The target is a DUF6984 domain-containing protein from Hymenobacteraceae, or possibly one domain of it. The site spans several strands and nearby loops, mixing aromatic, aliphatic and charged side chains. The binder is a nanobody (VHH), numbered sequentially along its chain. All structures and binding effects here are inferred by computation, and none has been measured.

Target sequence: MTKRPIKEQELNLVKHLLQLTSKLNFDLTKFTTVIELEDGGMGSIRFINNKPARVYGTDLVQVEYIDEDKVPVLITVTIGNHQELFELEFWKVDFGKLLRNPNPSEITIKN

Starting nanobody: QVQLVETGGGLVQPGGSLRLSCTASGFVPNIRYETWYRQAPGKQRELVAVIRIRGGRINYTDSVRGRFTISRDNTKNMVYLQMNSLKPEDTAVYYCNVDFTDSWGQGTQVTVSS

A model of the two together, with the target as the first chain:
């Protein structure tokens, strides 16, 4: 999997989701390199850093977005085992490709 | 440091069935995703099936939906891909993966030919 800079839309979404929780203070200038997960085009990314033996730890915040084809997409920010941003996960409920990256205004809080 | 071993491939006629197995050793605590991919000669590896363990969510690529079933045996730490109604276009080397790692096994060859 190839490393790349985080896209502006991805970063804006992460910032928005982190504001919803207010539980953790992340220096987002340190989370600029990502890889795209091979998830069939749903759009999930993993933040890259130099910490050893990184694995998923927990879900931090989950929200919903309705894609252009009216299919719900669950969006989750996750935390790794070193208390760091781990993934911005997209799970489209019909497993279709993500048709458009969401803007923060298109997000609804689940529950 | 996960080690993945795929088994269960073989030669089968169109319309036939195979069951692939994946053994993950080297212990990966807190596994979240288990996946199957396939790669035909000269083509890019493609996702076939995924299970997200939290919430029990399962999905398939369109070309196999309704024909393939991913499942897990938690007591044996094994993942399966049941493949029914096989077609020639399903011919590929099949690979399992956990948590989208860059660690790959040797795969298992599935050949569907009359």
């Amino acid at each position: 999997m190839t490393k790349r800079p985080i896209k502006e839309q991805e970063l804006n979404l992460v910032k928005h989701l982190l504001q919803l929780t207010s539980k953790l203070n992340f220096d987002l200038t340190k989370f600029t390199t990502v890889i795209e997960l091979e998830d069939g085009g749903m759009g999930s990314i993993r933040f890259i850093n130099n910490k050893p033996a990184r694995v998923y730890g927990t879900d931090l915040v989950q929200v919903e977005y309705i894609d252009e084809d009216k299919v719900p997409v669950l969006i989750t920010v996750t935390i790794g085992n070193h208390q760091e941003l781990f993934e911005l996960e997209f799970w489209k409920v019909d497993f279709g490709k993500l048709l458009r990256n969401p803007n923060p205004s298109e997000i609804t809080i689940k529950n | 440091q996960v080690q993945l071993v795929e088994t269960g491939g073989g030669l089968v006629q169109p319309g036939g069935s195979l069951r692939l197995s994946c053994t993950a050793s080297g212990f990966v605590p807190n596994i979240r995703y288990e996946t199957w991919y396939r790669q035909a000669p000269g083509k890019q590896r493609e996702l076939v099936a995924v299970i997200r363990i939290r919430g029990g969510r399962i999905n398939y690529t369109d070309s196999v939906r309704g024909r393939f079933t991913i499942s897990r045996d938690n007591t044996k730490n094994m993942v399966y891909l049941q493949m029914n109604s096989l077609k020639p276009e399903d011919t590929a080397v099949y690979y399992c993966n956990v948590d989208f790692t860059d660690s790959w096994g040797q795969g298992t060859q599935v050949t569907v030919s009359s």

Each trial mutates the current lead, the best design so far, and is compared with it.

Trial 1. Is predicted binding tighter, looser or the same with Asn30Tyr in CDR1?

Result: Looser, so the lead stays. Asn30 rests against target Tyr56 and hydrogen bonds to the backbone of target Gly57. The tyrosine variant has no reliable pose. A large ring may not fit where a small amide reaches the backbone.

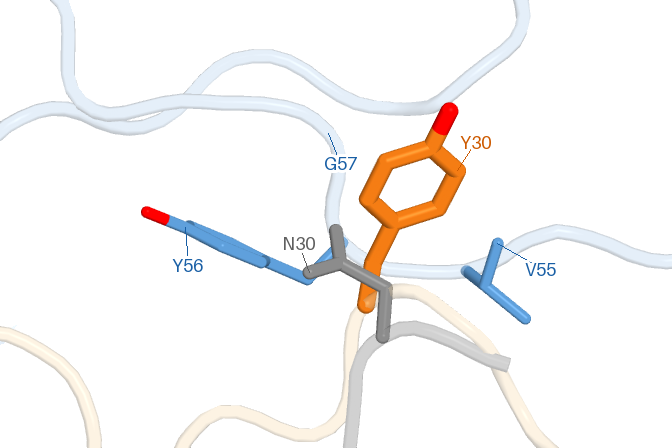
Asn30Tyr near target Val55, Tyr56 and Gly57, with the old side chain in gray, the new one in orange and target residues in blue. In every panel, a dashed line is a polar contact in that particular model; the text follows the consensus of the predictions, so the two can differ.

Trial 2. How does Arg52Ile in CDR2 change predicted binding?

Result: It boosts it, and the variant becomes the lead. Arg52 forms salt bridges with target Asp59 and Glu89 and lies against target Trp91. Isoleucine keeps only the Trp91 contact, and binder Asn30 loses its backbone hydrogen bond. A compact hydrophobic group apparently suits the tryptophan well enough to outweigh these losses.

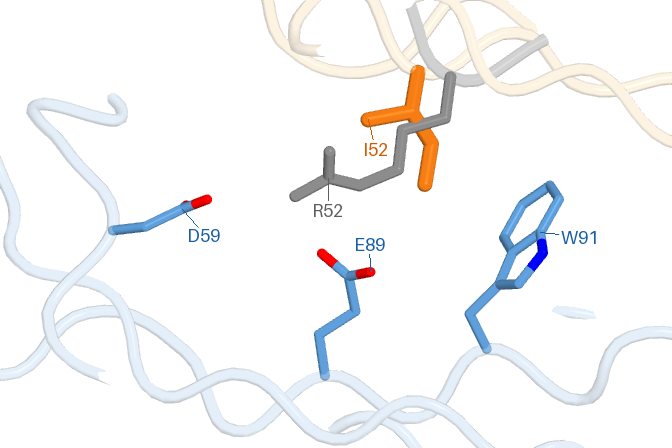
Arg52Ile with target Asp59, Glu89 and Trp91.

Trial 3. Does Arg32Ser in CDR1 reduce predicted binding?

Result: Yes, sharply, and it is dropped. In the current lead, Arg32 leans on target Tyr56 and pairs with target Asp59 and Glu89, the acids that Arg52 used to engage. With serine, no dependable pose emerges, probably because it has neither the reach nor the charge for this role.

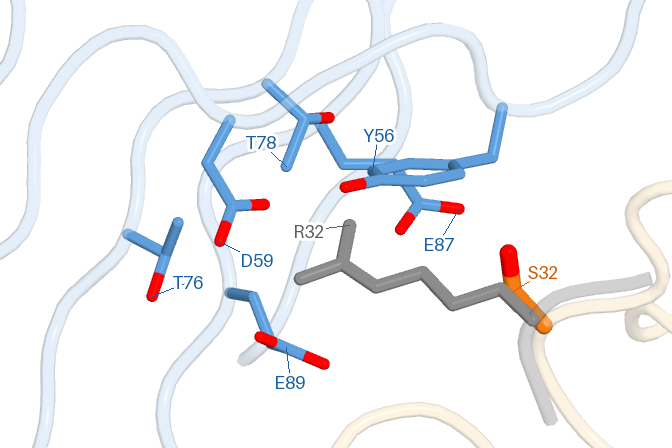
Arg32Ser with target Tyr56, Asp59, Glu87 and Glu89.

Trial 4. Is the variant with Asp102Glu in CDR3 predicted to be a stronger binder?

Result: Yes, stronger, and it becomes the lead. Asp102 only grazes target Met1, whereas glutamate, one carbon longer, settles against target Ile35. That added reach may explain the gain. It comes despite binder Arg32 losing its salt bridge to target Asp59 and nearing the like-charged target Arg46, and binder Asn59 leaving target Trp91.

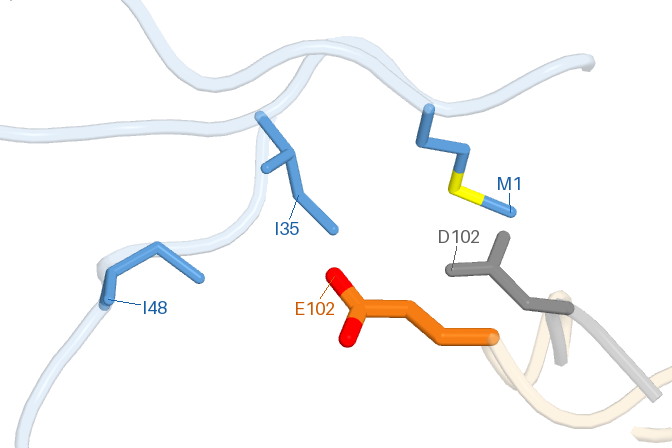
Asp102Glu with target Met1, Ile35 and Ile48.

Trial 5. True or false: would Arg54Ala in CDR2 plus Glu102Trp in CDR3 impair recognition of the target?

Result: True; predicted recognition is badly impaired, and neither is kept. Alanine cannot make the salt bridge from Arg54 to target Asp59, and tryptophan brings much more bulk to where Glu102 meets target Ile35. The variant has no reliable pose, and either mutation could be responsible.

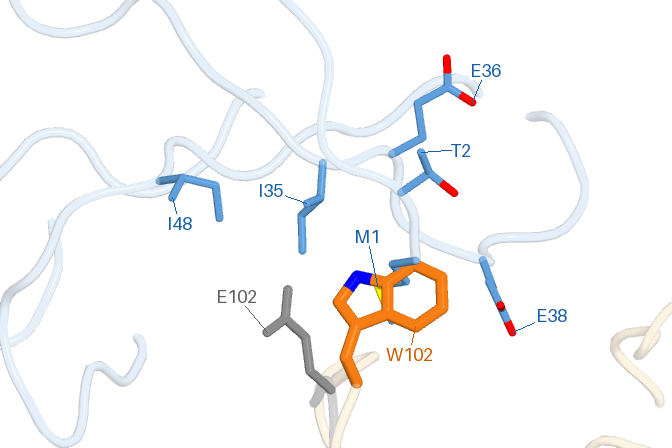
Glu102Trp near target Met1, Ile35 and Ile48, with the variant laid onto the earlier design's pose.

Trial 6. Does Asp99Lys in CDR3 impair predicted binding?

Result: Yes, severely, so the lead is unchanged. Asp99 makes a backbone hydrogen bond to target Arg46, and the lysine variant cannot be placed with confidence. Lysine has the same backbone, so the likelier problem is a long, positive side chain close to an arginine.

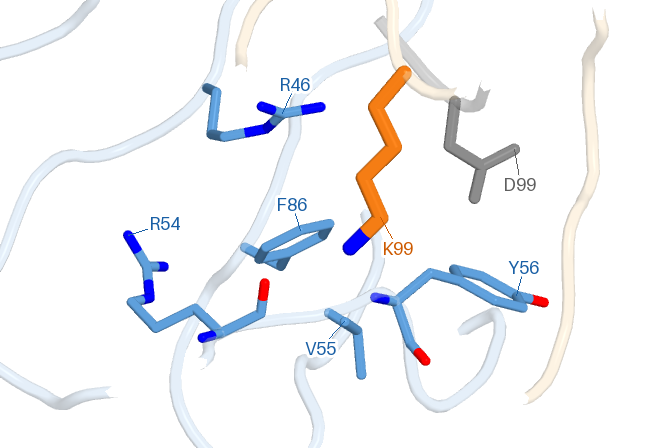
Asp99Lys near target Arg46 and Tyr56, with the variant laid onto the earlier design's pose.

Trial 7. What is the verdict on Phe100His plus Thr101Lys in CDR3: tighter, looser or the same?

Result: Much looser, by prediction, and both are dropped. Phe100 lies along target Leu37, Glu38 and Asp39, with a backbone hydrogen bond to target Arg46, while Thr101 just brushes target Met1. The variant has no trustworthy pose. A smaller, more polar ring may cover this loop poorly, but the lysine could also be at fault.

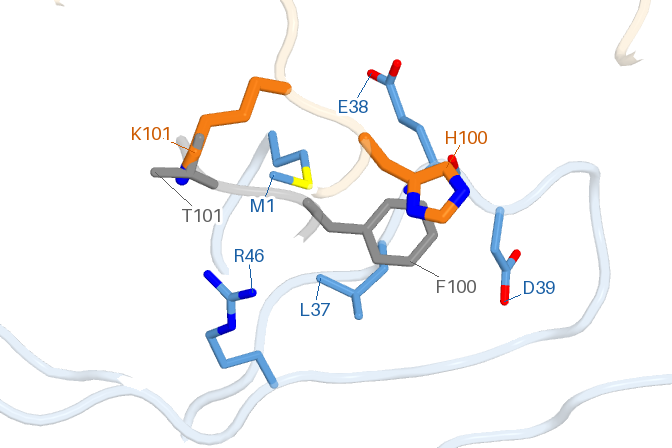
Phe100His and Thr101Lys with target Met1, Leu37, Glu38, Asp39 and Arg46.

Trial 8. What do Arg54Thr in CDR2 and Phe100Tyr in CDR3 together do to predicted binding?

Result: They raise it, and both enter the lead. Position 54 trades its salt bridge with target Asp59 for packing against target Tyr56. Tyr100 keeps a six-membered ring on target Leu37, Glu38 and Asp39, though the backbone bond to target Arg46 goes.

Binder Arg32 moves away from target Arg46 and Glu87, regains target Asp59 and hydrogen bonds to target Tyr56. Binder Tyr33 adds a hydrogen bond to target Glu87. The new position of Arg32 may help, but neither mutation can be credited alone.

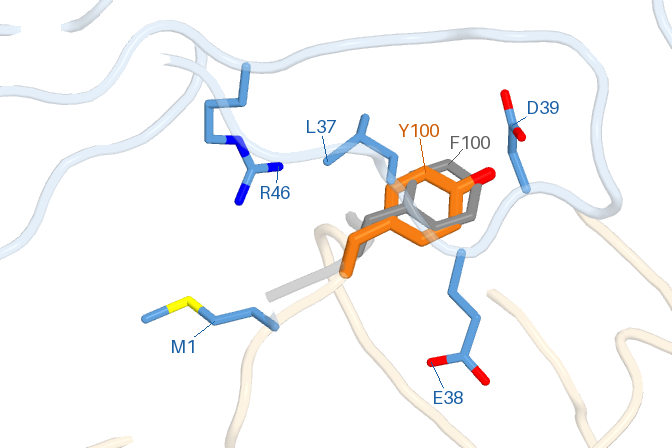
Phe100Tyr with target Leu37, Glu38, Asp39 and Arg46.

Trial 9. Does Arg57Phe in CDR2 lower predicted binding?

Result: Yes, it lowers it, and Arg57 stays. Both side chains sit against target Leu74 and Trp91, but only arginine also forms a salt bridge with target Glu89. The ring seems to give up a charge pair without finding any new partner.

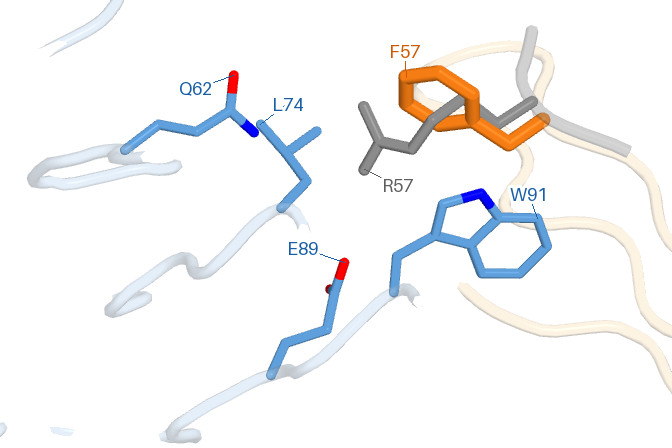
Arg57Phe with target Gln62, Leu74, Glu89 and Trp91.

Trial 10. Do Tyr33Leu in CDR1 and Gly55Ile in CDR2 make a stronger binder in the model?

Result: Yes, stronger, and the pair is carried forward. Tyr33 packs against and hydrogen bonds to target Glu87 and Glu89, whereas leucine lies on target Trp91. Gly55 has no lasting contact, and isoleucine only skims target Gln62 and Leu74.

The pose also shifts. Binder Asn30 gains packing on target Tyr56, and binder Arg32 swaps its hydrogen bond from Tyr56 to target Thr76 while reaching target Thr78. Binder Arg57 lets go of target Glu89 and Trp91. Hydrophobic cover for the tryptophan plausibly helps, but the gain belongs to the pair.

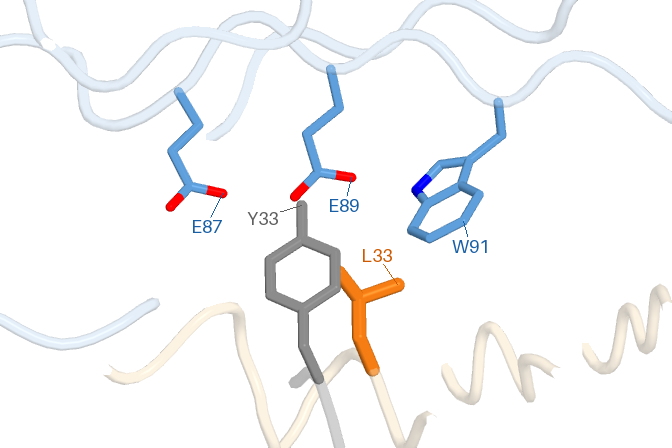
Tyr33Leu with target Glu87, Glu89 and Trp91.

Trial 11. Is it true that Ile52Ser in CDR2 would impair recognition of the target?

Result: True; modelled recognition suffers greatly, so Ile52 stays. Serine still touches target Trp91, but binder Leu33 loses it while binder Ile55 and Arg57 move onto it. Binder Arg32 gives up its hydrogen bond to target Thr76 and its packing on target Thr78, and pairs with target Glu87. Since isoleucine outperforms both arginine and serine, position 52 appears to need nonpolar bulk.

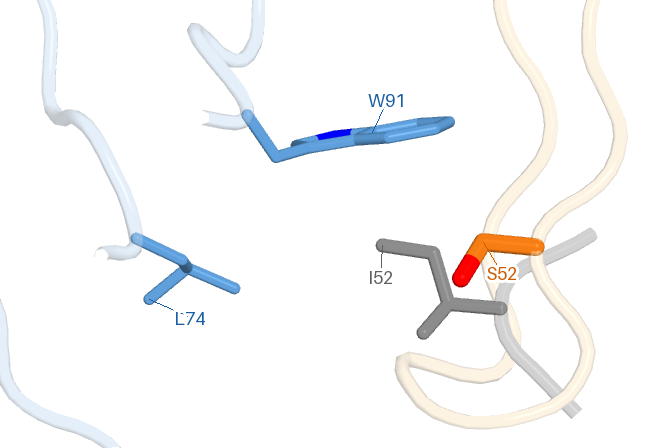
Ile52Ser with target Leu74 and Trp91.

Trial 12. Do Pro29Asn in CDR1 and Asn59Asp in CDR2 impair predicted binding?

Result: No, they improve it, and both join the lead. Pro29 touches target Val55, while asparagine has no steady partner. Binder position 59 keeps target Phe95 but loses target Val93. Binder Asn30 gains a hydrogen bond to the backbone of target Tyr56, perhaps because removing proline frees the loop. Otherwise the contacts do little to explain the gain, and the two effects cannot be separated.

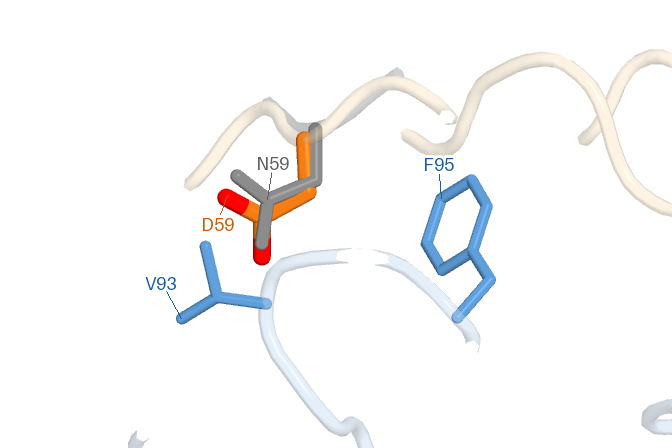
Asn59Asp with target Val93 and Phe95.

Trial 13. Is modelled binding tighter, looser or the same with Leu33Ile in CDR1?

Result: Far looser, so Leu33 stays. Both isomers contact target Trp91, but with isoleucine, binder Arg32 loses packing on target Thr76 and binder Thr54 loses packing on target Asp59. These changes seem modest for so large a drop. Branching next to the backbone may disturb the loop.

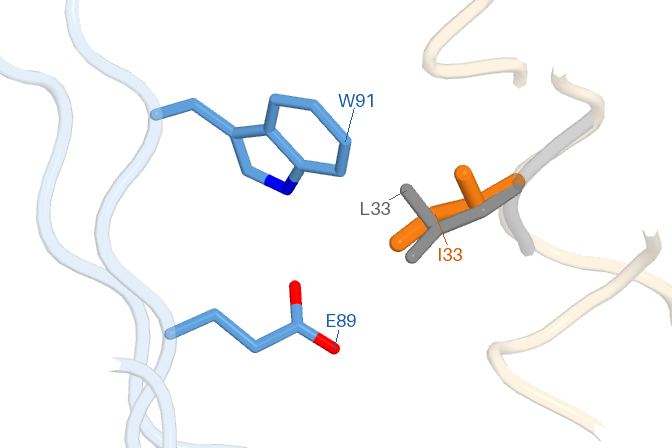
Leu33Ile with target Glu89 and Trp91.

Trial 14. How do Asp99Glu and Tyr100Asn, both in CDR3, change predicted binding?

Result: They erode it heavily, and neither is kept. In the current lead, Asp99 has its backbone hydrogen bond to target Arg46, and Tyr100 spans target Leu37, Asp39 and Trp91. The variant finds no reliable pose. Losing the ring is a plausible cause, consistent with trial 7, but the longer acid may also matter.

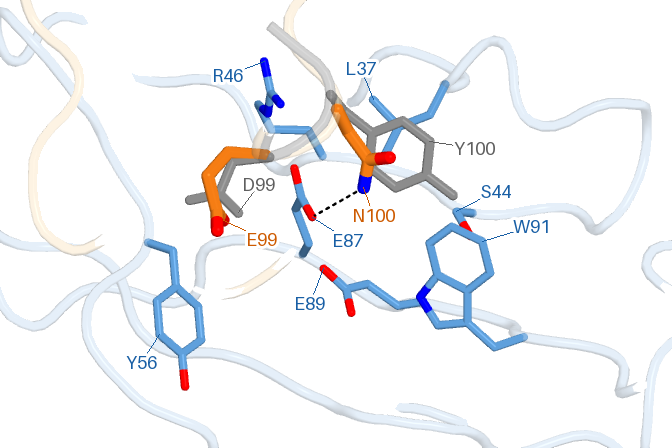
Tyr100Asn and Asp99Glu with target Leu37, Arg46 and Trp91.

Trial 15. Do Leu33Ile and Thr35Tyr, both in CDR1, reduce predicted binding?

Result: Yes, by a wide margin, and the lead stands. Leu33 rests on target Trp91, which Thr35 only just reaches. The double mutant has no dependable pose. Leu33Ile already causes a large drop alone, so tyrosine evidently fails to rescue it and may add crowding.

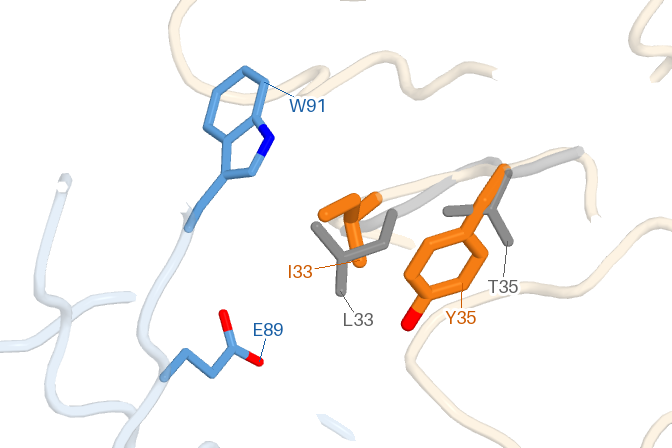
Leu33Ile and Thr35Tyr with target Glu89 and Trp91.

Trial 16. Is the variant with Arg32Trp in CDR1 and Val50Tyr in CDR2 expected to bind more strongly?

Result: No, much more weakly, and both are dropped. Arg32 forms salt bridges with target Asp59 and Glu89, hydrogen bonds to target Thr76 and packs against target Tyr56 and Thr78. Val50 sits on target Trp91 and Phe95. The variant adopts a different pose, with Trp32 on target Lys7 and Glu8, and Tyr50 touching target Pro5 and hydrogen bonding to target Thr32 and Thr33. Lost charge, added bulk or both may drive it from the site.

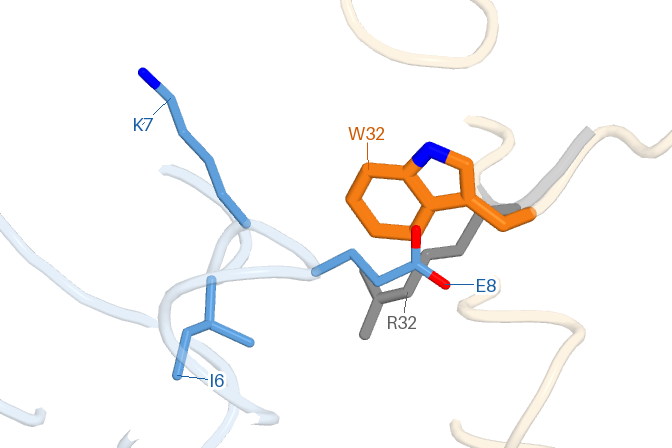
Arg32Trp with target Ile6, Lys7 and Glu8, with the old binder laid onto the new pose.

The best design is the lead from trial 12, carrying Pro29Asn, Tyr33Leu, Arg52Ile, Arg54Thr, Gly55Ile, Asn59Asp, Phe100Tyr and Asp102Glu. It is predicted to bind far better than the starting nanobody, and its interface is modelled with confidence.

Final nanobody: QVQLVETGGGLVQPGGSLRLSCTASGFVNNIRLETWYRQAPGKQRELVAVIIITIGRIDYTDSVRGRFTISRDNTKNMVYLQMNSLKPEDTAVYYCNVDYTESWGQGTQVTVSS

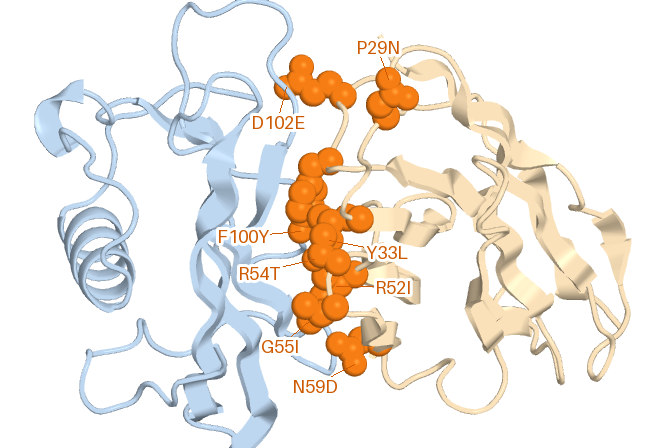
The whole final complex, with the target in pale blue, the binder in pale orange and side chains that differ from the start as orange spheres.

What does this target want from a binder? The predictions favor well-fitted hydrophobic cover for target Trp91 and Phe95. Binder Leu33 and Ile52 meet the tryptophan, and Leu47 and Val50 touch both rings. They favor arginine at binder position 32, pairing with target Asp59 and Glu89, supported by small polar side chains at 30 and 54 beside target Tyr56.

In CDR3, the favored designs keep aspartate at 99 near target Arg46, phenylalanine or tyrosine at 100 over target Leu37 and Asp39, and glutamate at 102. Framework Tyr37 and Arg45 hold target Glu38, though neither is tested by mutation.

The predictions argue against tyrosine at binder position 30, serine at 32 or 52, isoleucine at 33, phenylalanine at 57 and lysine at 99. Replacing the ring at 100 with a smaller polar group, or adding large rings at 35, 50 or 102, also fares poorly, though only in paired mutations. Overall they favor one well-placed arginine facing the acids and closely matched nonpolar shapes around the tryptophan, even at the cost of other salt bridges.